Target, a DUF4406 domain-containing protein from Flavobacterium: MPSKVYIIGSTNDAMSLHTQQRFLKAQKQLELLNLKVFNPLNSFLLYRESKEKAVRCNLHGLLDSNAVYVLKDAMTSGMKDQAELILAMKMNLLIMHEF

Starting antibody Fv: VH: EVQLVESGGGLVQPGGSLRLSCAASGFTFSTYNMSWVRQAPGKGLEWVSVIYTFGDTYYADSVKGRFTISRHNSKNTLYLQMNSLRAEDTAVYYCARLEGSPPVWGQGTTVTVSS VL: DIVMTQSPSFLSASVGDRVTITCRASQGVNKYRLAWYQQKPGKAPKLLIYAADELQSGVPSRFSGSGSGTEFTLTISSLQPEDFATYYCQQEGSSSTLTFGQGTKLEIK

Predicted starting complex, target first:
Amino acid sequence: MPSKVYIIGSTNDAMSLHTQQRFLKAQKQLELLNLKVFNPLNSFLLYRESKEKAVRCNLHGLLDSNAVYVLKDAMTSGMKDQAELILAMKMNLLIMHEF
Amino acid sequence: EVQLVESGGGLVQPGGSLRLSCAASGFTFSTYNMSWVRQAPGKGLEWVSVIYTFGDTYYADSVKGRFTISRHNSKNTLYLQMNSLRAEDTAVYYCARLEGSPPVWGQGTTVTVSS
Amino acid sequence: DIVMTQSPSFLSASVGDRVTITCRASQGVNKYRLAWYQQKPGKAPKLLIYAADELQSGVPSRFSGSGSGTEFTLTISSLQPEDFATYYCQQEGSSSTLTFGQGTKLEIK
Repeated sequence: MPSKVYIIGSTNDAMSLHTQQRFLKAQKQLELLNLKVFNPLNSFLLYRESKEKAVRCNLHGLLDSNAVYVLKDAMTSGMKDQAELILAMKMNLLIMHEF
Repeated sequence: EVQLVESGGGLVQPGGSLRLSCAASGFTFSTYNMSWVRQAPGKGLEWVSVIYTFGDTYYADSVKGRFTISRHNSKNTLYLQMNSLRAEDTAVYYCARLEGSPPVWGQGTTVTVSS
Repeated sequence: DIVMTQSPSFLSASVGDRVTITCRASQGVNKYRLAWYQQKPGKAPKLLIYAADELQSGVPSRFSGSGSGTEFTLTISSLQPEDFATYYCQQEGSSSTLTFGQGTKLEIK
């Protein structure tokens, strides 16, 4: 039974309203199921001037999670989302997909 | 000169209501998530609430259901509506922008809840 | 919920002393979301350290941070008169919640 979920999805324009709304919608849906959610966009908001620190923060969040929630756009986005999914599979995390 | 200025604090009886305001200047308010943090007399800092740029909100368990955070982006103003106030809500309330470098805090406004 | 416990809660020291303040979390926390704040009476908190060990711009180099997992430290290498204040650790967890430690009050001996 998962307790911490990392969201995998495109972060190509992390500051755009559309991208923020997509991730937060997913977060709210997971929270209705009583799950704790790591939203990787928050790292880019925190570290607006250091992409490297935002990415390191996100990797720490993934390592601390026991499930991932994969948004529909993750397979058509960049290498980051594919790498995170491979890591989740190697870590034997529960993989949930956006409907 | 980035500034946050709180107002609306005061003395209120238990069960009462109060609305705090925070005027923001010197930055593009509509692009930042905004928070309230409080500090009871002689006590430490306690996060209260956050509102996202597009209006979604989160609250500490201690205030959920009683407090409502809101914003008016064209007026550069953050609000905290506090209902069903309790003695333990007595504190200095800070408006804060906890994102970006450096974080920005207001001077605080004092709320006292007593009979 | 993650509880952040600071030790000591109160510390008396002299100018020139080396001071170490510890923050212990009830569960492992993301070091990249761990910060230290300084607060003087009647003033808002001021960020000193972010990402557990990164010095905020304009903060003197006598301040340093370290740690990971459940234990983090703030060190002041040579205490100055302006450093007498209350210090807080702070973390941001999952689901957009934040937690502060209870504080460490540092006073002049």

Heavy- and light-chain residues carry the prefixes H: and L:, and unprefixed residues belong to the target. Numbering is sequential along each chain. The site included a helix bearing Leu17, Gln20 and Leu24, the Lys36–Phe38 strand, the helix and loop from Asn42 to Arg48, and a helix bearing Lys53, Cys57 and His60. All structures and binding effects were computed rather than measured.

## Mutant 1

The affinity of the H:F54W, H:L98K, L:R33N, L:Y50L mutant probably sank far below that of the parent sequence, here the starting design. No reliable pose emerged. In the parent, H:Phe54 lay against Leu17, Gln20, Gln21 and Leu24, while H:Leu98 grazed Leu46. L:Arg33 hydrogen-bonded to Ser43, and L:Tyr50 rested on Tyr47 and Lys53. With so much altered, no single replacement could be blamed.

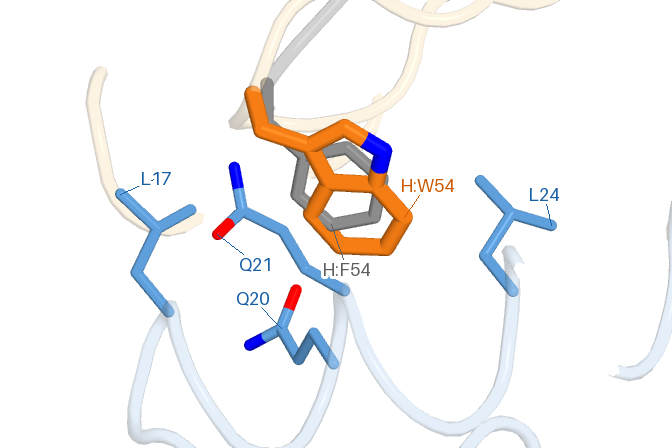
H:F54W with Leu17, Gln20, Gln21 and Leu24; close-ups show old side chains in gray, new ones in orange and target residues in blue. In every panel, a dashed line is a polar contact in that particular model; the text follows the consensus of the predictions, so the two can differ.

## Mutant 2

With H:Y32W and H:G100V, predicted affinity fell steeply, and the complex could not be modelled confidently. H:Tyr32 had packed against Arg48, and H:Gly100 had skirted Leu45 and Leu46. A larger ring or a branched side chain may have fitted poorly there.

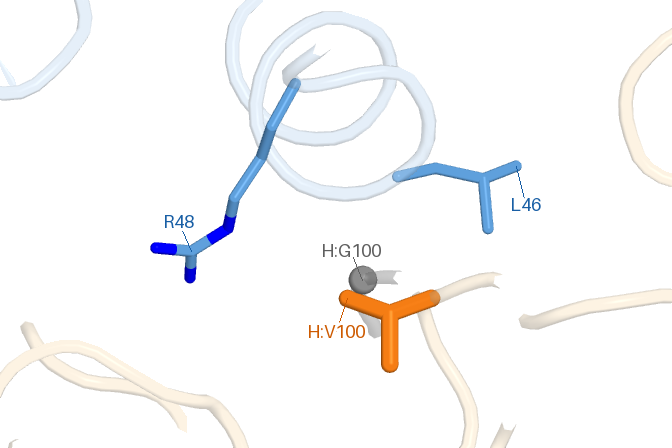
H:G100V with Leu46 and Arg48, superposed on the parent's pose.

## Mutant 3

The H:D56G, H:Y58L form was predicted to perform worse than the parent sequence. H:Asp56 had packed against Leu24 and Lys28, whereas glycine only brushed Leu24. Leucine, lacking a hydroxyl, lost the hydrogen bonds of H:Tyr58 to Gln27 and Glu31 and most of its packing. Thinner coverage of this face probably explained the decline.

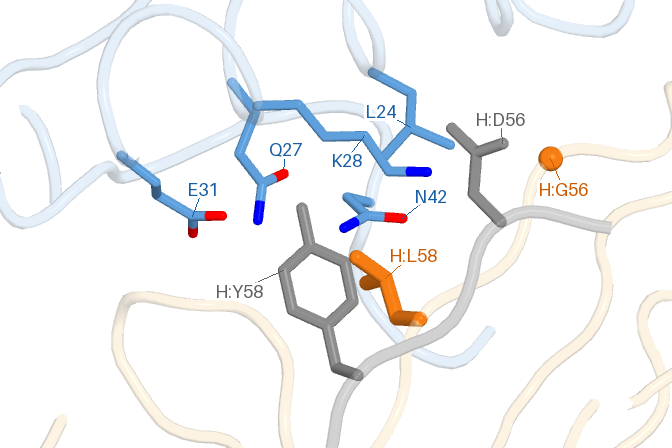
H:Y58L and H:D56G with Leu24, Gln27, Lys28, Glu31 and Asn42.

## Mutant 4

The H:Y52E, H:D56Y, H:G100E, L:N30Y mutant, set against the parent sequence, was a much weaker predicted binder, with no dependable pose. The replacements removed side chains that had hydrogen-bonded to Asn42 (H:Tyr52) and the Cys57 backbone (L:Asn30). They also put carboxylates at positions that had faced Leu24, Leu45 and Leu46, a potentially costly mismatch.

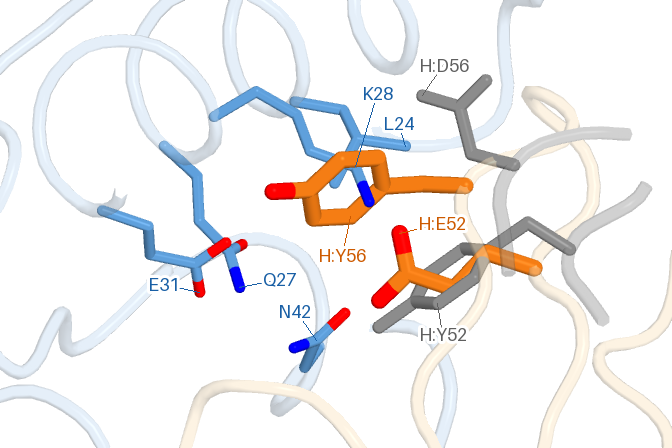
H:D56Y and H:Y52E with Leu24, Gln27, Lys28, Glu31 and Asn42, superposed on the parent's pose.

## Mutant 5

Introducing L:Y32M improved predicted binding. This CDR-L1 residue kept its backbone hydrogen bond to Tyr47 and its packing against Arg56 and Cys57, and now also packed against Tyr47, Lys53 and His60. Flexible methionine probably followed this surface better than a rigid ring. L:Lys31 gained contact with His60, although the salt bridge from L:Glu54 to Lys53 was lost. This mutant became the parent sequence.

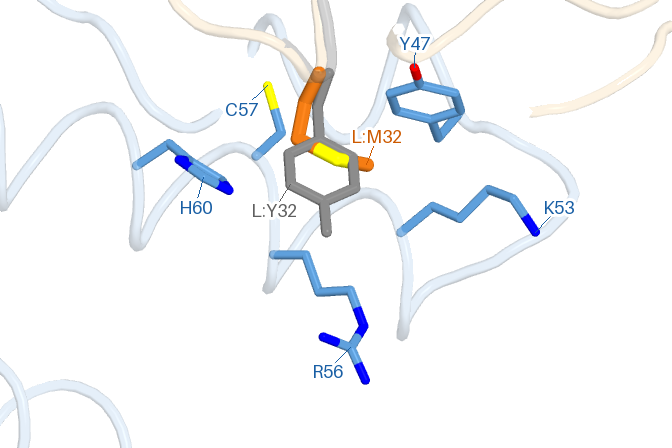
L:Y32M with Tyr47, Lys53, Arg56, Cys57 and His60.

## Mutant 6

The L:Y50R mutant's affinity probably stayed level with that of the parent sequence, which was retained. At this framework position, arginine preserved the packing against Tyr47 but not Lys53, which again paired with L:Glu54. Its long chain and flat guanidinium group apparently stood in adequately for the ring.

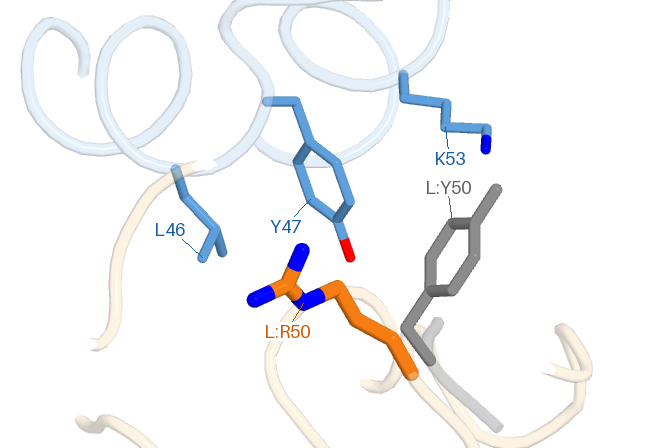
L:Y50R with Leu46, Tyr47 and Lys53.

## Mutant 7

With H:F54Q, H:G100S, L:R33K and L:E54G, computed affinity fell. H:Gln54 hydrogen-bonded to Gln20 and still touched Leu24, but no longer covered Leu17 or Gln21. H:Ser100 lacked the backbone hydrogen bond to Leu46 that glycine made in this parent. L:Lys33 kept its packing but lost the bond to Ser43, and L:Gly54 left Lys53. Any of these losses could have contributed.

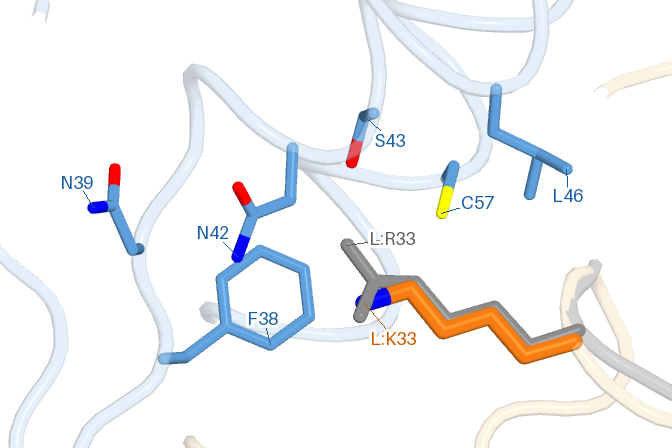
L:R33K with Phe38, Asn39, Asn42, Ser43, Leu46 and Cys57.

## Mutant 8

The H:D56I form was modelled as performing on a par with the parent sequence and was not adopted. Isoleucine packed against Leu24 and Lys28 as aspartate had, but could not form its salt bridge with Lys28. That ion pair was apparently dispensable, or was offset by a better nonpolar match to Leu24.

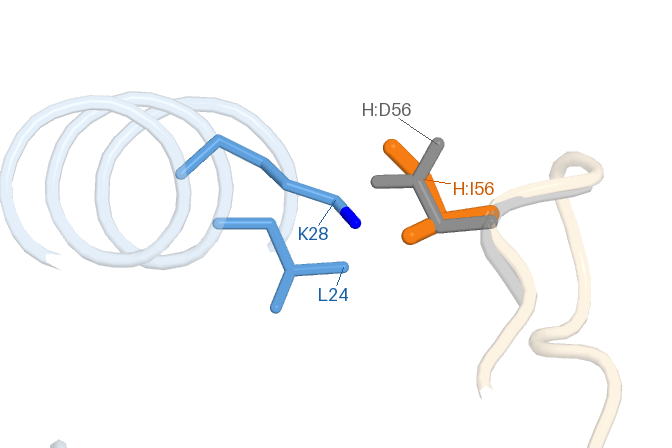
H:D56I with Leu24 and Lys28.

## Mutant 9

The H:Y52F, H:Y58L, L:S94T, L:S96D mutant was a weaker predicted binder than the parent sequence. The heavy-chain replacements removed the hydroxyls that had bonded to Asn42 (H:Tyr52) and to Gln27 and Glu31 (H:Tyr58). In CDR-L3, L:Thr94 extended its packing from Lys36 to Val37 and Phe38, while L:Asp96 lost a marginal contact with Asn42. The added packing seemingly did not repay the missing hydrogen bonds.

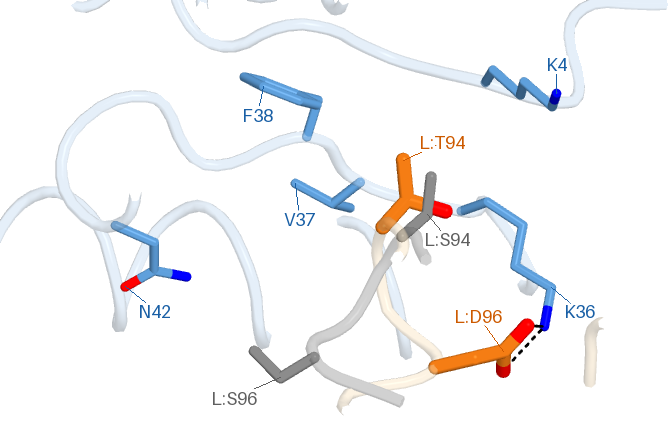
L:S94T and L:S96D with Lys4, Lys36, Val37, Phe38 and Asn42.

## Mutant 10

Introducing H:Y52I and L:R33G brought a large decline in predicted binding and left the pose uncertain. H:Tyr52 and L:Arg33 had hydrogen-bonded to the neighbouring Asn42 and Ser43, and had packed against Leu24 and against Phe38 and Cys57, respectively. Removing both side chains may have left the middle of the site unsupported.

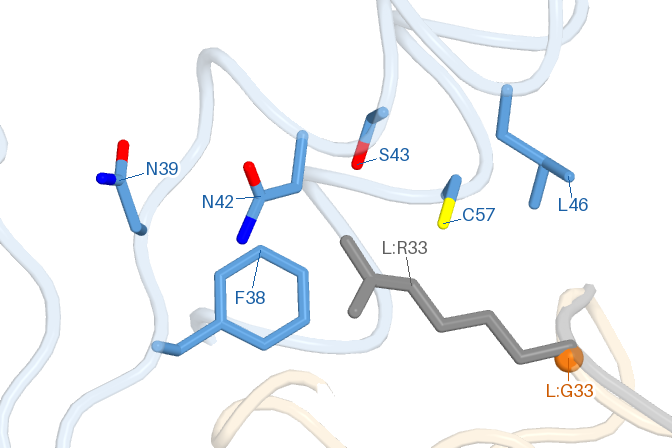
L:R33G with Phe38, Asn39, Asn42, Ser43, Leu46 and Cys57, superposed on the parent's pose.

## Mutant 11

The L:Y50K mutant's affinity probably dropped below that of the parent sequence. Lysine lost the tyrosine's packing against Tyr47 and Lys53 and placed its charge close to Lys53. Because arginine had been tolerated, positive charge alone was an unlikely cause. The position of that charge and the loss of Tyr47 contact were more plausible.

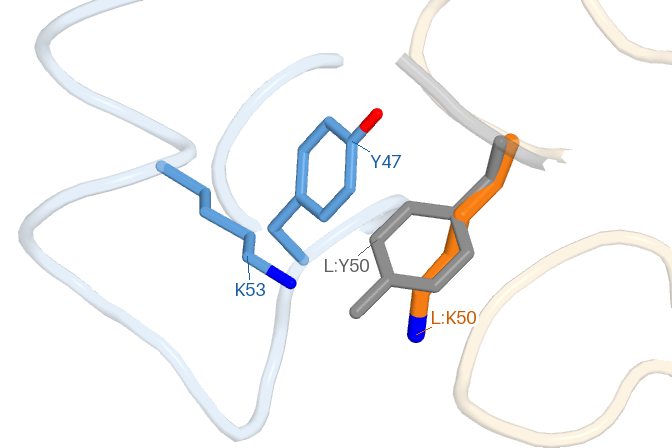
L:Y50K with Tyr47 and Lys53.

## Mutant 12

With L:A51P, modelled affinity fell sharply. Both alanine and proline only grazed Tyr47, so direct contacts did not explain the result. Elsewhere, L:Tyr50 and L:Glu54 stopped packing against Lys53, although the latter formed a salt bridge with it, and H:Gly100 lost its bond to Leu46. Proline's constrained backbone may have distorted CDR-L2 and shifted the fit.

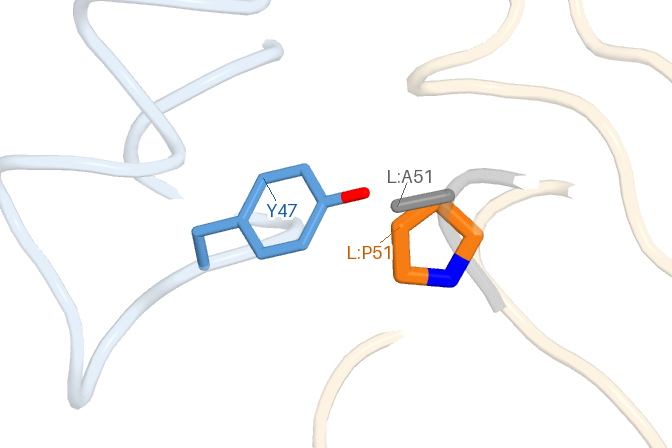
L:A51P with Tyr47.

## Mutant 13

The H:G100A form was predicted to perform about as well as the parent sequence, which remained in place. The backbone hydrogen bond to Leu46 disappeared, as did the contact of H:Glu99 with Leu45 and its salt bridge with Arg48, while L:Glu54 paired with Lys53. These changes did not readily explain the level outcome, but suggested that the lost CDR-H3 contacts were not essential.

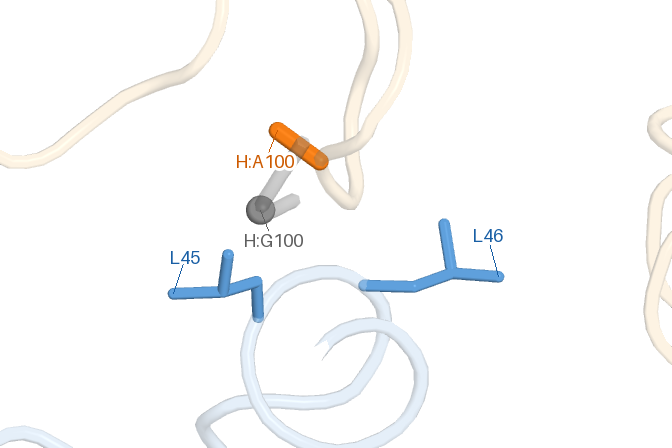
H:G100A with Leu45 and Leu46.

## Mutant 14

The H:T53Y, H:D56I mutant was a stronger predicted binder than the parent sequence and succeeded it. H:Thr53 had hydrogen-bonded to Gln20. The longer tyrosine instead bonded to the Met15 backbone and packed against Met15 and Leu45. H:Ile56 touched only Leu24. CDR-H3 gained contacts with Leu46 and Glu49, while H:Tyr58 released Gln27 and Glu31. Since H:D56I alone had been neutral in this parent, the gain probably arose from the tyrosine, though the two may have cooperated.

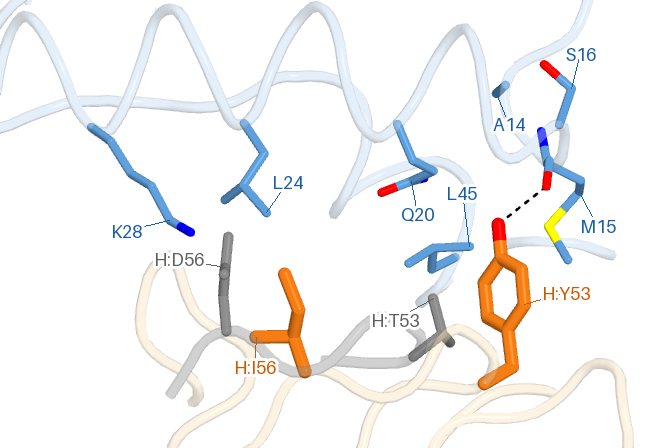
H:T53Y and H:D56I with Ala14, Met15, Ser16, Gln20, Leu24, Lys28 and Leu45.

## Mutant 15

Introducing L:Y50R into the new parent sequence produced no appreciable shift in predicted binding, and it was not kept. Arginine again held Tyr47 and gave up Lys53, this time adding a salt bridge with Glu49. H:Ser101 exchanged its backbone hydrogen bond to Glu49 for packing, so gains and losses may have cancelled.

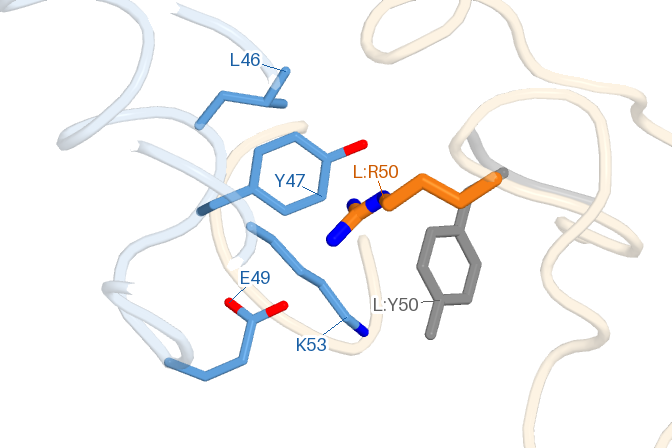
L:Y50R with Leu46, Tyr47, Glu49 and Lys53.

## Mutant 16

The affinity of the H:T31S, H:G100R, L:R33L, L:Y50V mutant probably matched that of the parent sequence, which was retained. H:Ser31 preserved a backbone hydrogen bond to Arg48. H:Arg100 kept the backbone bond to Leu46, packed against Leu46 and Tyr47, and hydrogen-bonded to Tyr47. L:Leu33 retained Cys57 but lost Asn42 and Ser43, and L:Val50 retained only Tyr47. The new CDR-H3 contacts may have compensated for the light-chain losses.

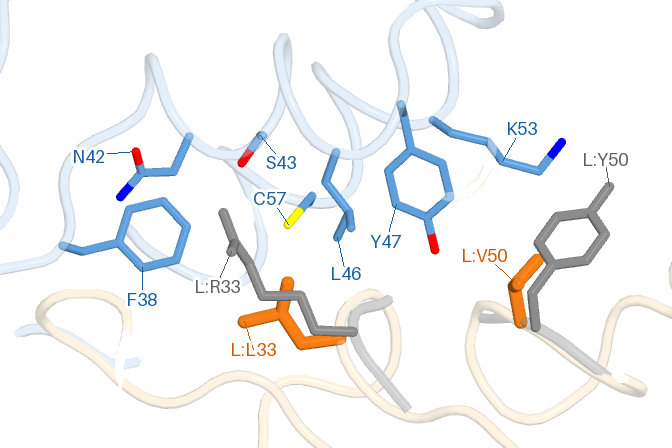
L:R33L and L:Y50V with Phe38, Asn42, Ser43, Leu46, Tyr47, Lys53 and Cys57.

## Mutant 17

With H:T31S, H:P103I, L:Y50R and L:S94A, predicted affinity rose, and all four were carried forward. L:Arg50 packed against Tyr47, paired with Glu49 and now also hydrogen-bonded to the Leu46 backbone, while L:Glu92 gained packing against Leu46. H:Ser31 kept the bond to Arg48. L:Ala94 lost a backbone hydrogen bond to Asn42 and merely brushed Val37, and position H:103 made no lasting target contact before or after. Closer engagement of Leu46 may have helped, but L:Y50R alone had been neutral, so the credit belonged to the combination.

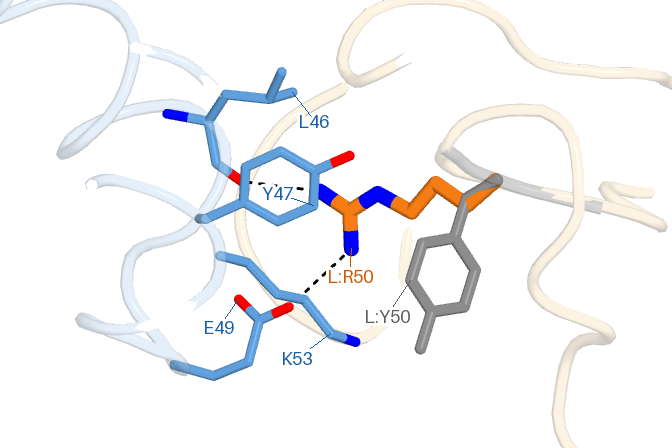
L:Y50R with Leu46, Tyr47, Glu49 and Lys53.

## Mutant 18

The H:F54N form was predicted to perform far worse than the parent sequence. Phenylalanine had covered Leu17, Gln20 and Leu24, whereas asparagine scarcely reached Leu24. H:Tyr53 picked up Gln20, but L:Glu92 lost Leu46. A small polar side chain was probably unable to bury this leucine-rich helical face.

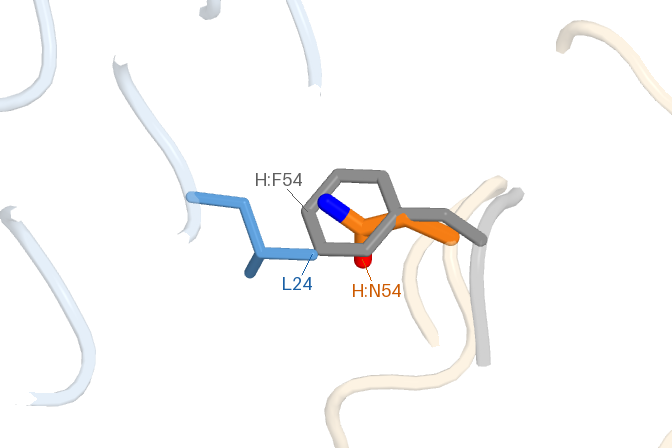
H:F54N with Leu24, showing the parent superposed on the mutant's pose.

## Final design and site preferences

Mutant 17 was the best design overall, with a confidently modelled interface and far better predicted binding than the start. It carried H:T31S, H:T53Y, H:D56I, H:P103I, L:Y32M, L:Y50R and L:S94A.

Final sequence: VH: EVQLVESGGGLVQPGGSLRLSCAASGFTFSSYNMSWVRQAPGKGLEWVSVIYYFGITYYADSVKGRFTISRHNSKNTLYLQMNSLRAEDTAVYYCARLEGSPIVWGQGTTVTVSS VL: DIVMTQSPSFLSASVGDRVTITCRASQGVNKMRLAWYQQKPGKAPKLLIRAADELQSGVPSRFSGSGSGTEFTLTISSLQPEDFATYYCQQEGASSTLTFGQGTKLEIK

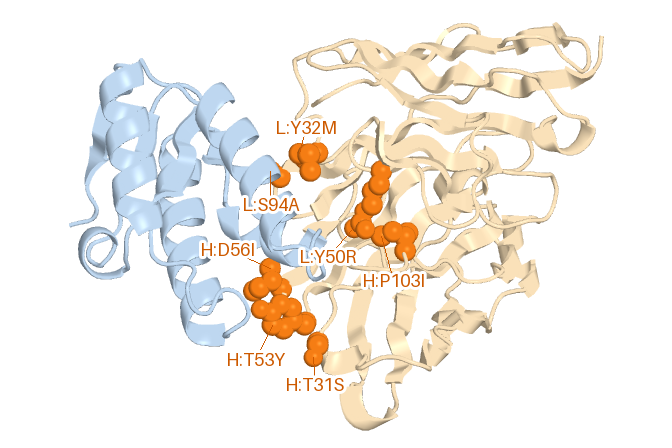
The final complex, with the target pale blue, the binder pale orange and side chains differing from the start shown as orange spheres.

The predictions favored phenylalanine at H:54 over Leu17 and Leu24, tyrosine at H:53 reaching Met15, and flexible methionine at L:32 between Tyr47 and the Lys53–Cys57 helix. Position L:50 suited side chains that maintained contact with Tyr47, as tyrosine and arginine did. H:Tyr52 and L:Arg33 supplied hydrogen bonds to Asn42 and Ser43, although neither was tested alone and leucine at L:33 was tolerated in one combination. CDR-H3 covered Leu45 and Leu46, with alanine accepted in place of H:Gly100, and H:56 did not need a charge.

The predictions argued against asparagine at H:54, lysine at L:50 and proline at L:51. Combinations that removed H:Tyr52 or H:Tyr58 also fared poorly. Salt bridges were an unreliable guide, since the L:Glu54–Lys53 pair appeared in better and worse mutants alike. Overall, the models favored close packing on the target's leucines, Met15 and Tyr47, supported by hydrogen bonds to its backbone.